Biochemist: The target is a PBS lyase HEAT-like repeat protein from unclassified Methanoregulaceae, possibly just one domain of it: MMTGHLLGVAEKTSPDIVQSITELGKKGQPAVDFLLLALNDGDKRVRIAAAHALGKIGDSRSVEPLISMLQDRDRDIRFISASALGMIGDPRAIEPLARACIDENCFVRITAKEALTRLSSPVENNSLRFF

The starting design is an 85-residue minibinder: SDEEKKRRIREAFYKLFEKVLAESDDPAFKEAMGKALEFYQRESEKKSLAELKRDLLQALDELAESEGKEDDPEFQRLKRLIQED

Here is the predicted structure of the unmutated complex.
């Protein structure tokens, strides 16, 4: 069974590859296609770095892939995807993040709640107090 | 008092957690976890002592497992502190 390596990225499983993904993310929109591929890398550290970078870029193409990662068997992947979705702020993530609030892992739950708070504007949170 | 106990266990937990984060060499994970911790710190101020103990014991166990620190003396000491009446 193939390990599912991405050419070039998957061949570097050292801290240098994580730094390279981080630096690539600083390029913004031009990096999105590559980072989306990196979400499927065999190395968990690459997947985490890619998810985080996509969250910082905020491109809407990231939203559905990151939502699917909220169901990953690995709690660290579920955790980082919830964080990234909170950074993007796309309302498509609201229901998936609400489901993540009852995740078995406490850090996933905490991050999902934090992400939902960010998806709600500070004004919207306060404005729910019209009542 | 419950409020003093809550303050003690929160402070001890966050101090240990910050040490673990400082040792991390995964910057994306470190940044995301730092945000989660800051959020929980605010949310936990309103929790009862019993709720806080349950949350922090679970978080401590999960952190110890992820860091290979189940037998670490500092982790074990904090666990005992949280469990004390």
């Amino acid at each position: 069974m193939m390990t599912g390596h991405l050419l070039g990225v998957a061949e570097k499983t050292s801290p240098d590859i994580v730094q390279s993904i981080t630096e690539l993310g600083k390029k913004g929109q031009p990096a999105v296609d590559f980072l989306l591929l990196a979400l499927n890398d065999g190395d968990k550290r690459v997947r985490i770095a890619a998810a985080h970078a996509l969250g910082k870029i905020g491109d809407s193409r990231s939203v559905e892939p990151l939502i699917s990662m909220l169901q990953d068997r690995d709690r660290d992947i579920r955790f980082i995807s919830a964080s990234a979705l909170g950074m993007i702020g796309d309302p498509r993530a609201i229901e998936p993040l609400a489901r993540a609030c009852i995740d078995e892992n406490c850090f996933v739950r905490i991050t999902a709640k934090e992400a939902l708070t960010r998806l709600s504007s500070p004004v919207e949170n306060n404005s729910l107090r019209f009542f | 008092s419950d409020e003093e106990k809550k303050r003690r266990i929160r402070e001890a937990f966050y101090k240990l957690f910050e040490k673990v984060l400082a040792e991390s060499d995964d910057p994306a994970f470190k940044e995301a976890m730092g945000k989660a911790l800051e959020f929980y710190q605010r949310e936990s101020e309103k929790k009862s002592l019993a709720e806080l103990k349950r949350d922090l014991l679970q978080a401590l166990d999960e952190l110890a497992e992820s860091e290979g620190k189940e037998d670490d003396p500092e982790f074990q000491r904090l666990k005992r502190l949280i469990q004390e009446d």

How does it sit?

Structural biologist: Every structure and binding outcome here is computed, not measured. The binder's second helix lies across the target's helices, from Ile48 and His52 past Phe79 to Ile110 and Glu114. Its third helix meets target Arg75 and the stretch from Glu104 to Arg109, while binder Phe17, in the first helix, touches target Phe107. Each candidate is built on the best design so far, the template.

Biochemist: Would Ala32Leu bind better or worse than the template?

Structural biologist: Far worse, by prediction. Ala32, in the second helix, rests against target Phe79, and with leucine no reliable bound pose emerges. The spot probably has room only for a small side chain.

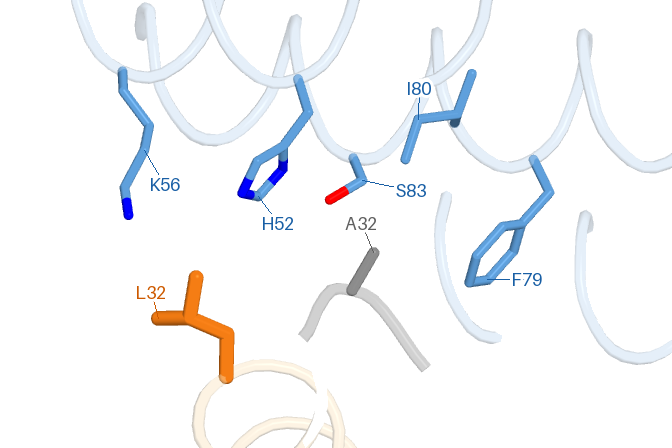
Ala32Leu overlaid on the template's pose near target His52, Phe79 and Ile80, with the old side chain gray, the new one orange and target residues blue. These views use one predicted model apiece and draw its polar contacts as dashes; only those that persist from model to model count as bonds in the text.

Biochemist: I need something at least as good as the template. Does Ala28Gln with Phe29Leu and Gln58Trp clear that bar?

Structural biologist: No, it is predicted to fall far short. In the template, Ala28 touches target His52, Phe29 lies against Ile48, Asp76 and Phe79, and Gln58 hydrogen-bonds to the target's Arg109 and Glu104 backbone. The candidate finds no convincing placement, and no single mutation can be blamed.

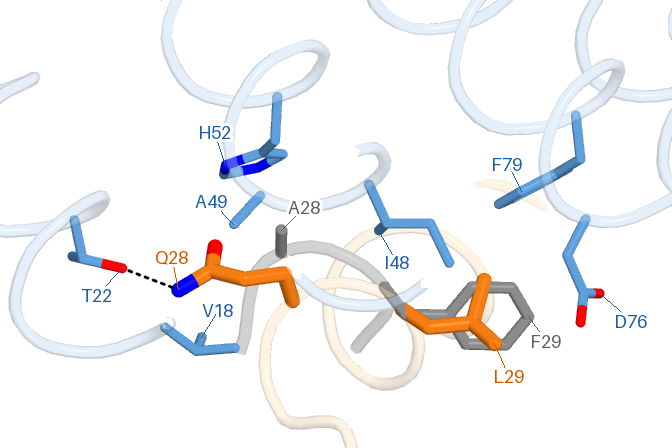
Ala28Gln and Phe29Leu near target Ile48, His52, Asp76 and Phe79.

Biochemist: Do Glu31Arg, Met33Phe and Tyr40His together weaken binding?

Structural biologist: Yes, greatly, in the prediction, and the pose becomes uncertain. Along the second helix, Glu31 pairs with target His52 and Lys56, Met33 contacts Phe79 and Phe107, and Tyr40 covers Ile110. Reversed charge, added bulk or lost coverage could each contribute.

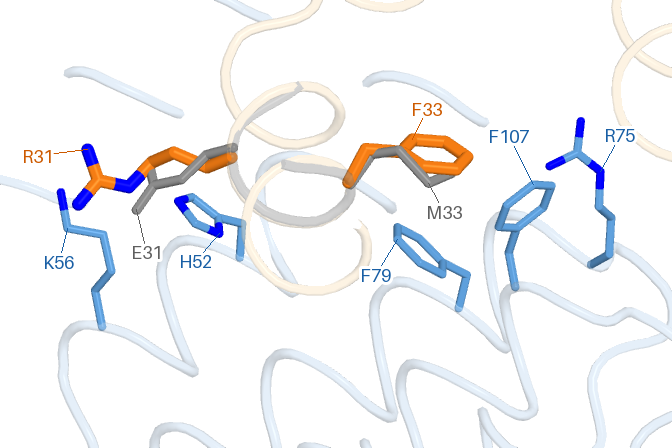
Glu31Arg and Met33Phe near target His52, Lys56, Phe79 and Phe107.

Biochemist: If we make Asp85Ala, do we lose affinity?

Structural biologist: No, predicted affinity holds. Neither version of the binder's last residue keeps contact with the target. Binder Glu62 trades some contacts with target Asn105 and Cys106 for a salt bridge to Arg75, to no net effect. The template stays.

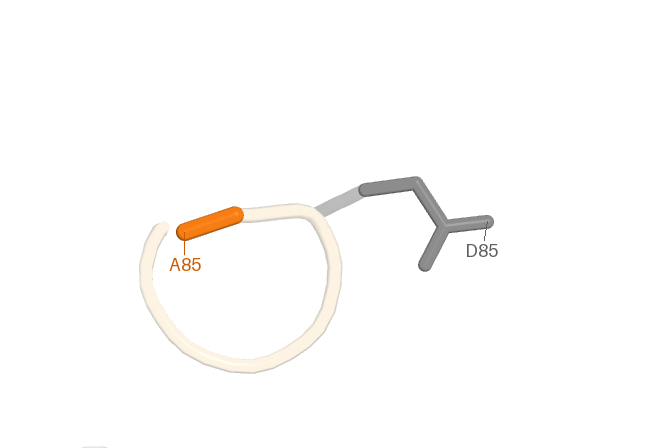
Asp85Ala, with no target residue close enough to draw.

Biochemist: How does Phe29Arg with Ala32Phe and Ser66Ile compare?

Structural biologist: It is predicted to be far worse, with no dependable pose. Arginine puts a charge into Phe29's largely hydrophobic site, and phenylalanine may crowd target Phe79, as leucine seemed to. Ser66, in the third helix, only grazes target Arg75 in the template. Their effects can't be separated.

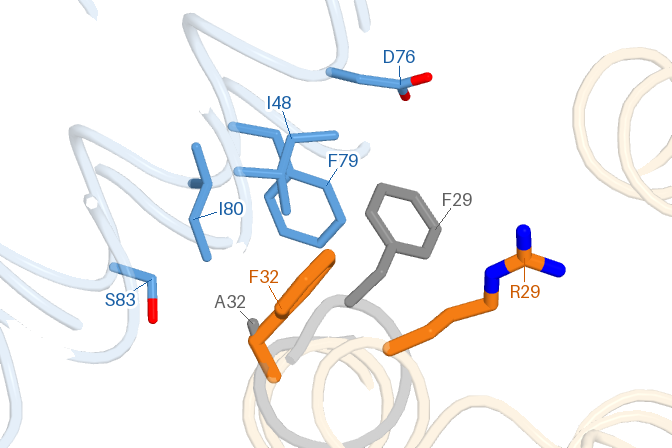
Ala32Phe and Phe29Arg near target Ile48, Asp76 and Phe79.

Biochemist: Is Ala64Gly at least as good as the template?

Structural biologist: Yes, a predicted match, so it isn't adopted. Glycine usually suits helices less well, but this third-helix position has no lasting target contact either way.

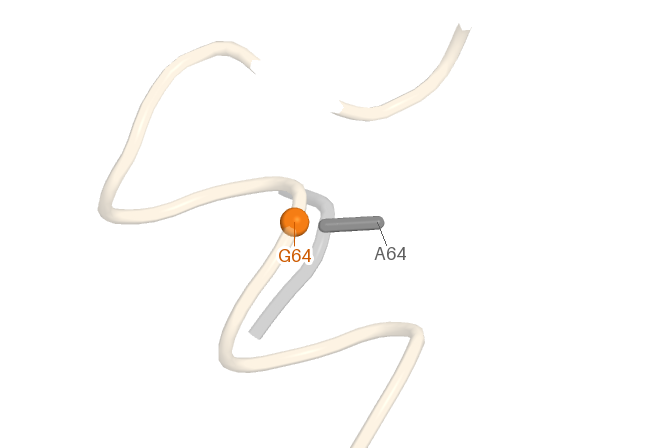
Ala64Gly, with no target residue within drawing range.

Biochemist: Does combining Phe29Gly, Phe39Asn and Ser66Lys make a weaker binder?

Structural biologist: Yes, a much weaker one is expected, and it can't be placed with confidence. Glycine removes the ring beside target Phe79, asparagine replaces the ring against target Lys113 and Glu114, and lysine brings positive charge near target Arg75. Any of these might matter.

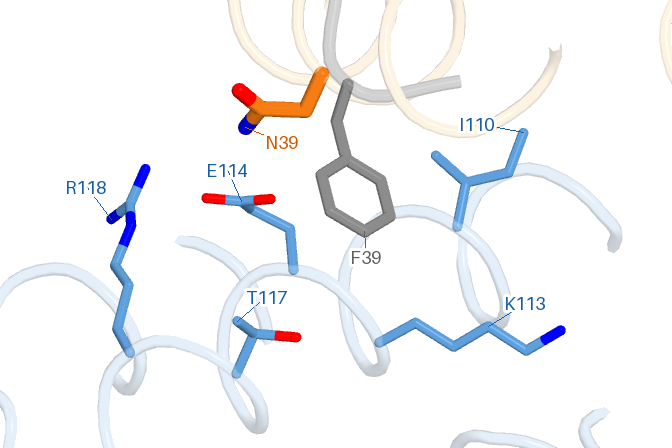
Phe39Asn near target Ile110, Lys113 and Glu114.

Biochemist: Do we lose affinity with Gly34Ala, Ser66Met and Glu67Phe?

Structural biologist: No, we gain predicted affinity, and all three enter the template. Where serine hardly reached target Arg75, Met66 lies against both Arg75 and Phe107, although binder Ala59 loses touch with Phe107. Positions 34 and 67 make no sustained target contact before or after. Methionine's reach is a plausible cause, but Ala34 might also steady the second helix, and neither is isolated.

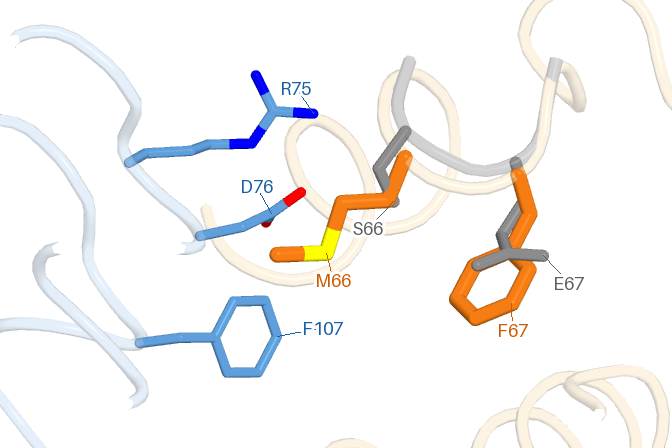
Ser66Met and Glu67Phe with target Arg75, Asp76 and Phe107.

Biochemist: Would Ala28Val bind better or worse than this template?

Structural biologist: Worse, as modelled. Valine keeps alanine's contact with target His52 and adds Ile48, yet that doesn't pay. Its branched side chain may fit awkwardly here, and it favors helices less than alanine does.

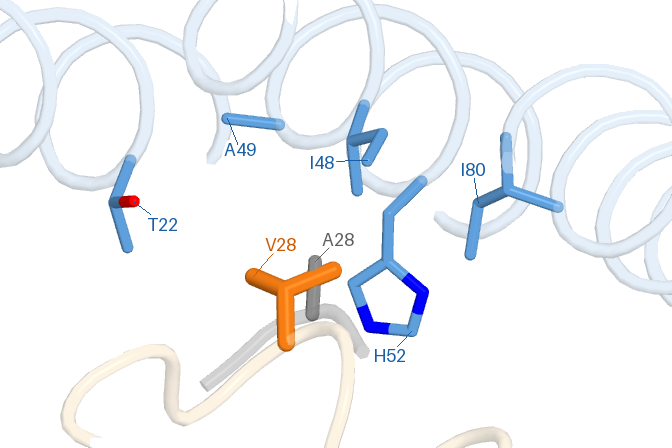
Ala28Val near target Ile48, Ala49 and His52.

Biochemist: Does Leu63Ile meet the template's standard?

Structural biologist: No, it falls short in the prediction. Both residues touch target Phe107 from the third helix, but with isoleucine, binder Phe17 loses its contact with that ring. Branching nearer the backbone may disturb the hydrophobic cluster.

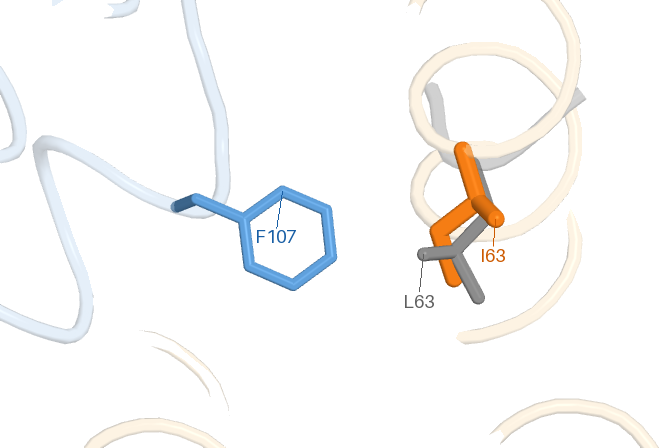
Leu63Ile beside target Phe107.

Biochemist: Does Glu31Arg on its own weaken binding?

Structural biologist: Yes, predicted binding is far weaker. Glutamate lies against target His52, hydrogen-bonds to it and forms a salt bridge with Lys56. Arginine loses all that and puts a like charge beside Lys56. This could be enough to explain the earlier combination containing it.

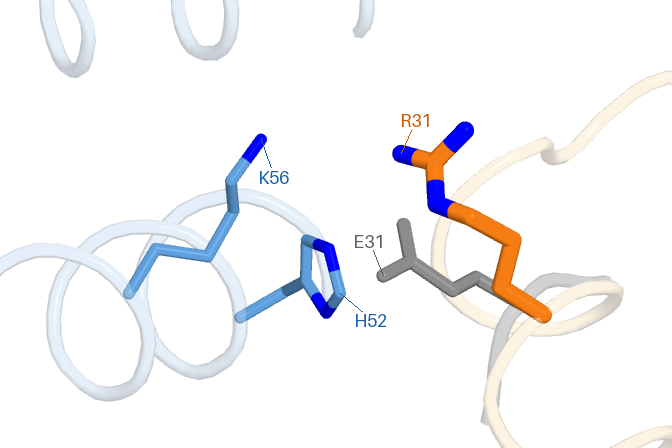
Glu31Arg near target His52 and Lys56.

Biochemist: If we make Glu62Asp, does affinity fall?

Structural biologist: No, computed affinity rises, and this becomes the template. Both acids nestle against target Asn105, Cys106 and Phe107, but aspartate hydrogen-bonds to the Cys106 backbone where glutamate bonded to Asn105. The shorter acid may better suit the start of that target helix. Meanwhile, binder Phe29 picks up target Ile48, and binder Gln58 loses its hydrogen bond to Arg109.

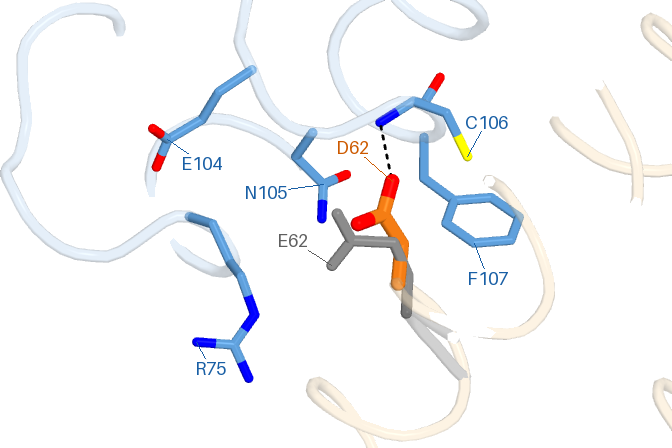
Glu62Asp near target Asn105, Cys106 and Phe107.

Biochemist: Is Ala28Thr with Phe29Ile and Glu31Lys better or worse?

Structural biologist: Far worse, the prediction says. Thr28 adds target Ile48 and Ile80 to its His52 contact, Ile29 keeps Ile48 and Phe79 but loses Asp76, and Lys31 only brushes His52, with the hydrogen bond and salt bridge gone. The charge reversal is a likely culprit, given Glu31Arg, though the others may contribute.

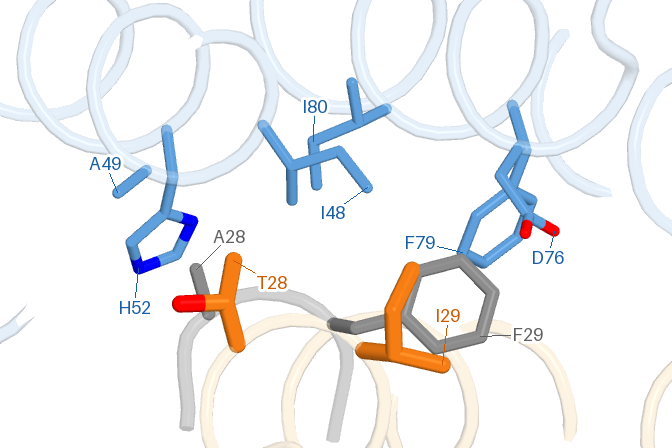
Ala28Thr and Phe29Ile near target Ile48, His52, Asp76 and Phe79.

Biochemist: Does Phe29Met clear the template's bar?

Structural biologist: Yes, it is predicted to surpass the template, and it is carried forward. Methionine touches the same target residues, Ile48, Asp76 and Phe79, and binder Ala28 now reaches Ile48. Those contacts explain little, but a flexible chain may let the helix settle more snugly.

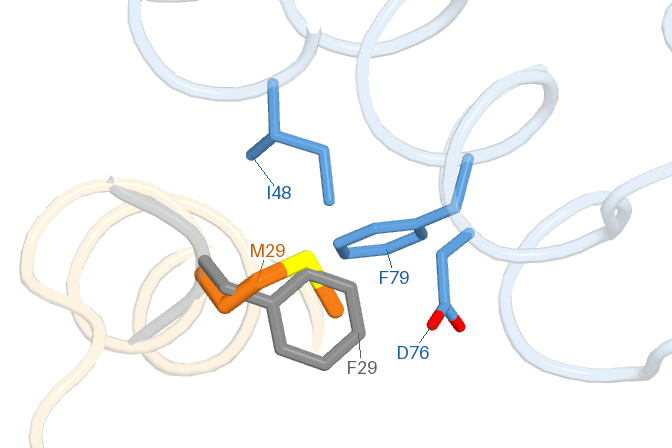
Phe29Met near target Ile48, Asp76 and Phe79.

Biochemist: Does Glu43Ala make a weaker binder?

Structural biologist: No, predicted binding is about the same, and the template stands. Alanine gives up a salt bridge from the second helix to target Lys113. That pair may be too exposed to water to contribute much.

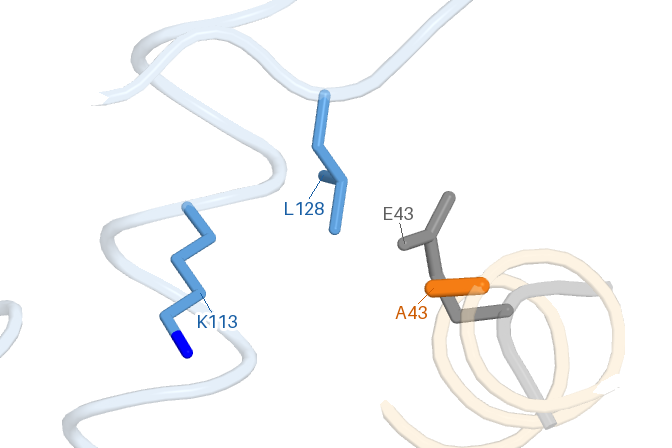
Glu43Ala near target Lys113 and Leu128.

Biochemist: Would Phe39Met cost affinity?

Structural biologist: No, modelled affinity is kept, without a gain worth adopting. Methionine trades target Lys113 for Ile110 and retains Glu114. Binder Ala36 reaches target Phe79, binder Glu43 touches Ile110, and binder Arg42 forms a salt bridge with Glu114. Against that, binder Met29 and Ala59 lose target Asp76 and Phe107, respectively.

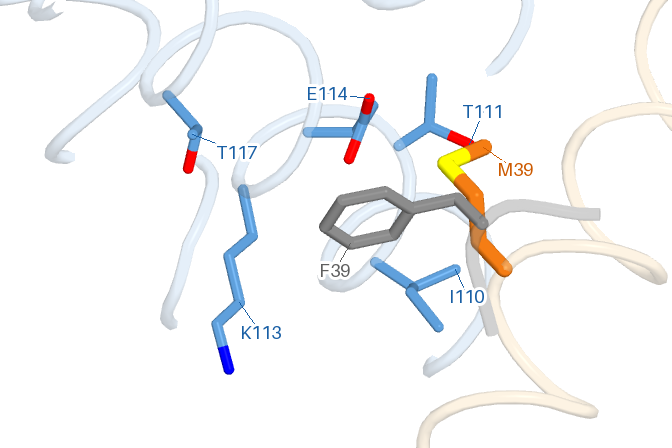
Phe39Met near target Ile110, Lys113 and Glu114.

Biochemist: Would Phe39Ala bind better or worse?

Structural biologist: Neither; the prediction is about level, and the template stays. Alanine also touches target Ile110 and Glu114, with the same gains at binder Ala36 and Arg42 and the same loss at Ala59. The ring seems dispensable, perhaps because its neighbors compensate.

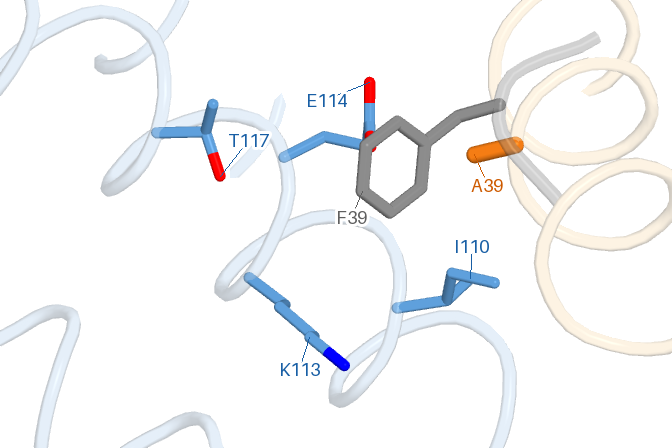
Phe39Ala near target Ile110, Lys113 and Glu114.

Biochemist: Which design comes out best overall?

Structural biologist: The one carrying Phe29Met, Gly34Ala, Glu62Asp, Ser66Met and Glu67Phe. It has a confidently modelled interface and is predicted to bind far better than the start: SDEEKKRRIREAFYKLFEKVLAESDDPAMKEAMAKALEFYQRESEKKSLAELKRDLLQALDDLAEMFGKEDDPEFQRLKRLIQED

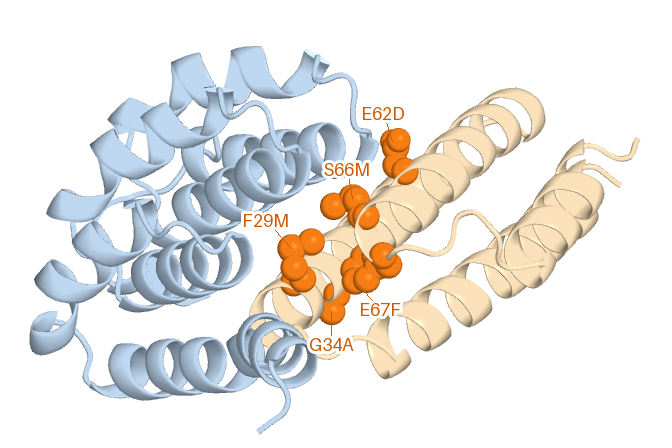
The final complex, with the target pale blue, the binder pale orange and side chains that differ from the start as orange spheres.

Biochemist: What does this target want from a binder?

Structural biologist: The predictions favor well-fitted hydrophobic cover for target Phe79 and Phe107, supplied by binder Phe17, Met29, Ala32, Met33, Leu63 and Met66. Methionine beats phenylalanine at 29, leucine beats isoleucine at 63, and alanine suits 28 and 32. Met66 looks useful, though it arrives with other mutations. Acids are favored on either flank: Glu31 for target His52 and Lys56, and the shorter Asp62 for the Cys106 backbone. Binder positions 39, 43, 64 and 85 tolerate the single substitutions tried. The predictions argue against positive charge at 31, bulk at 32, and branching close to the backbone at 28 or 63.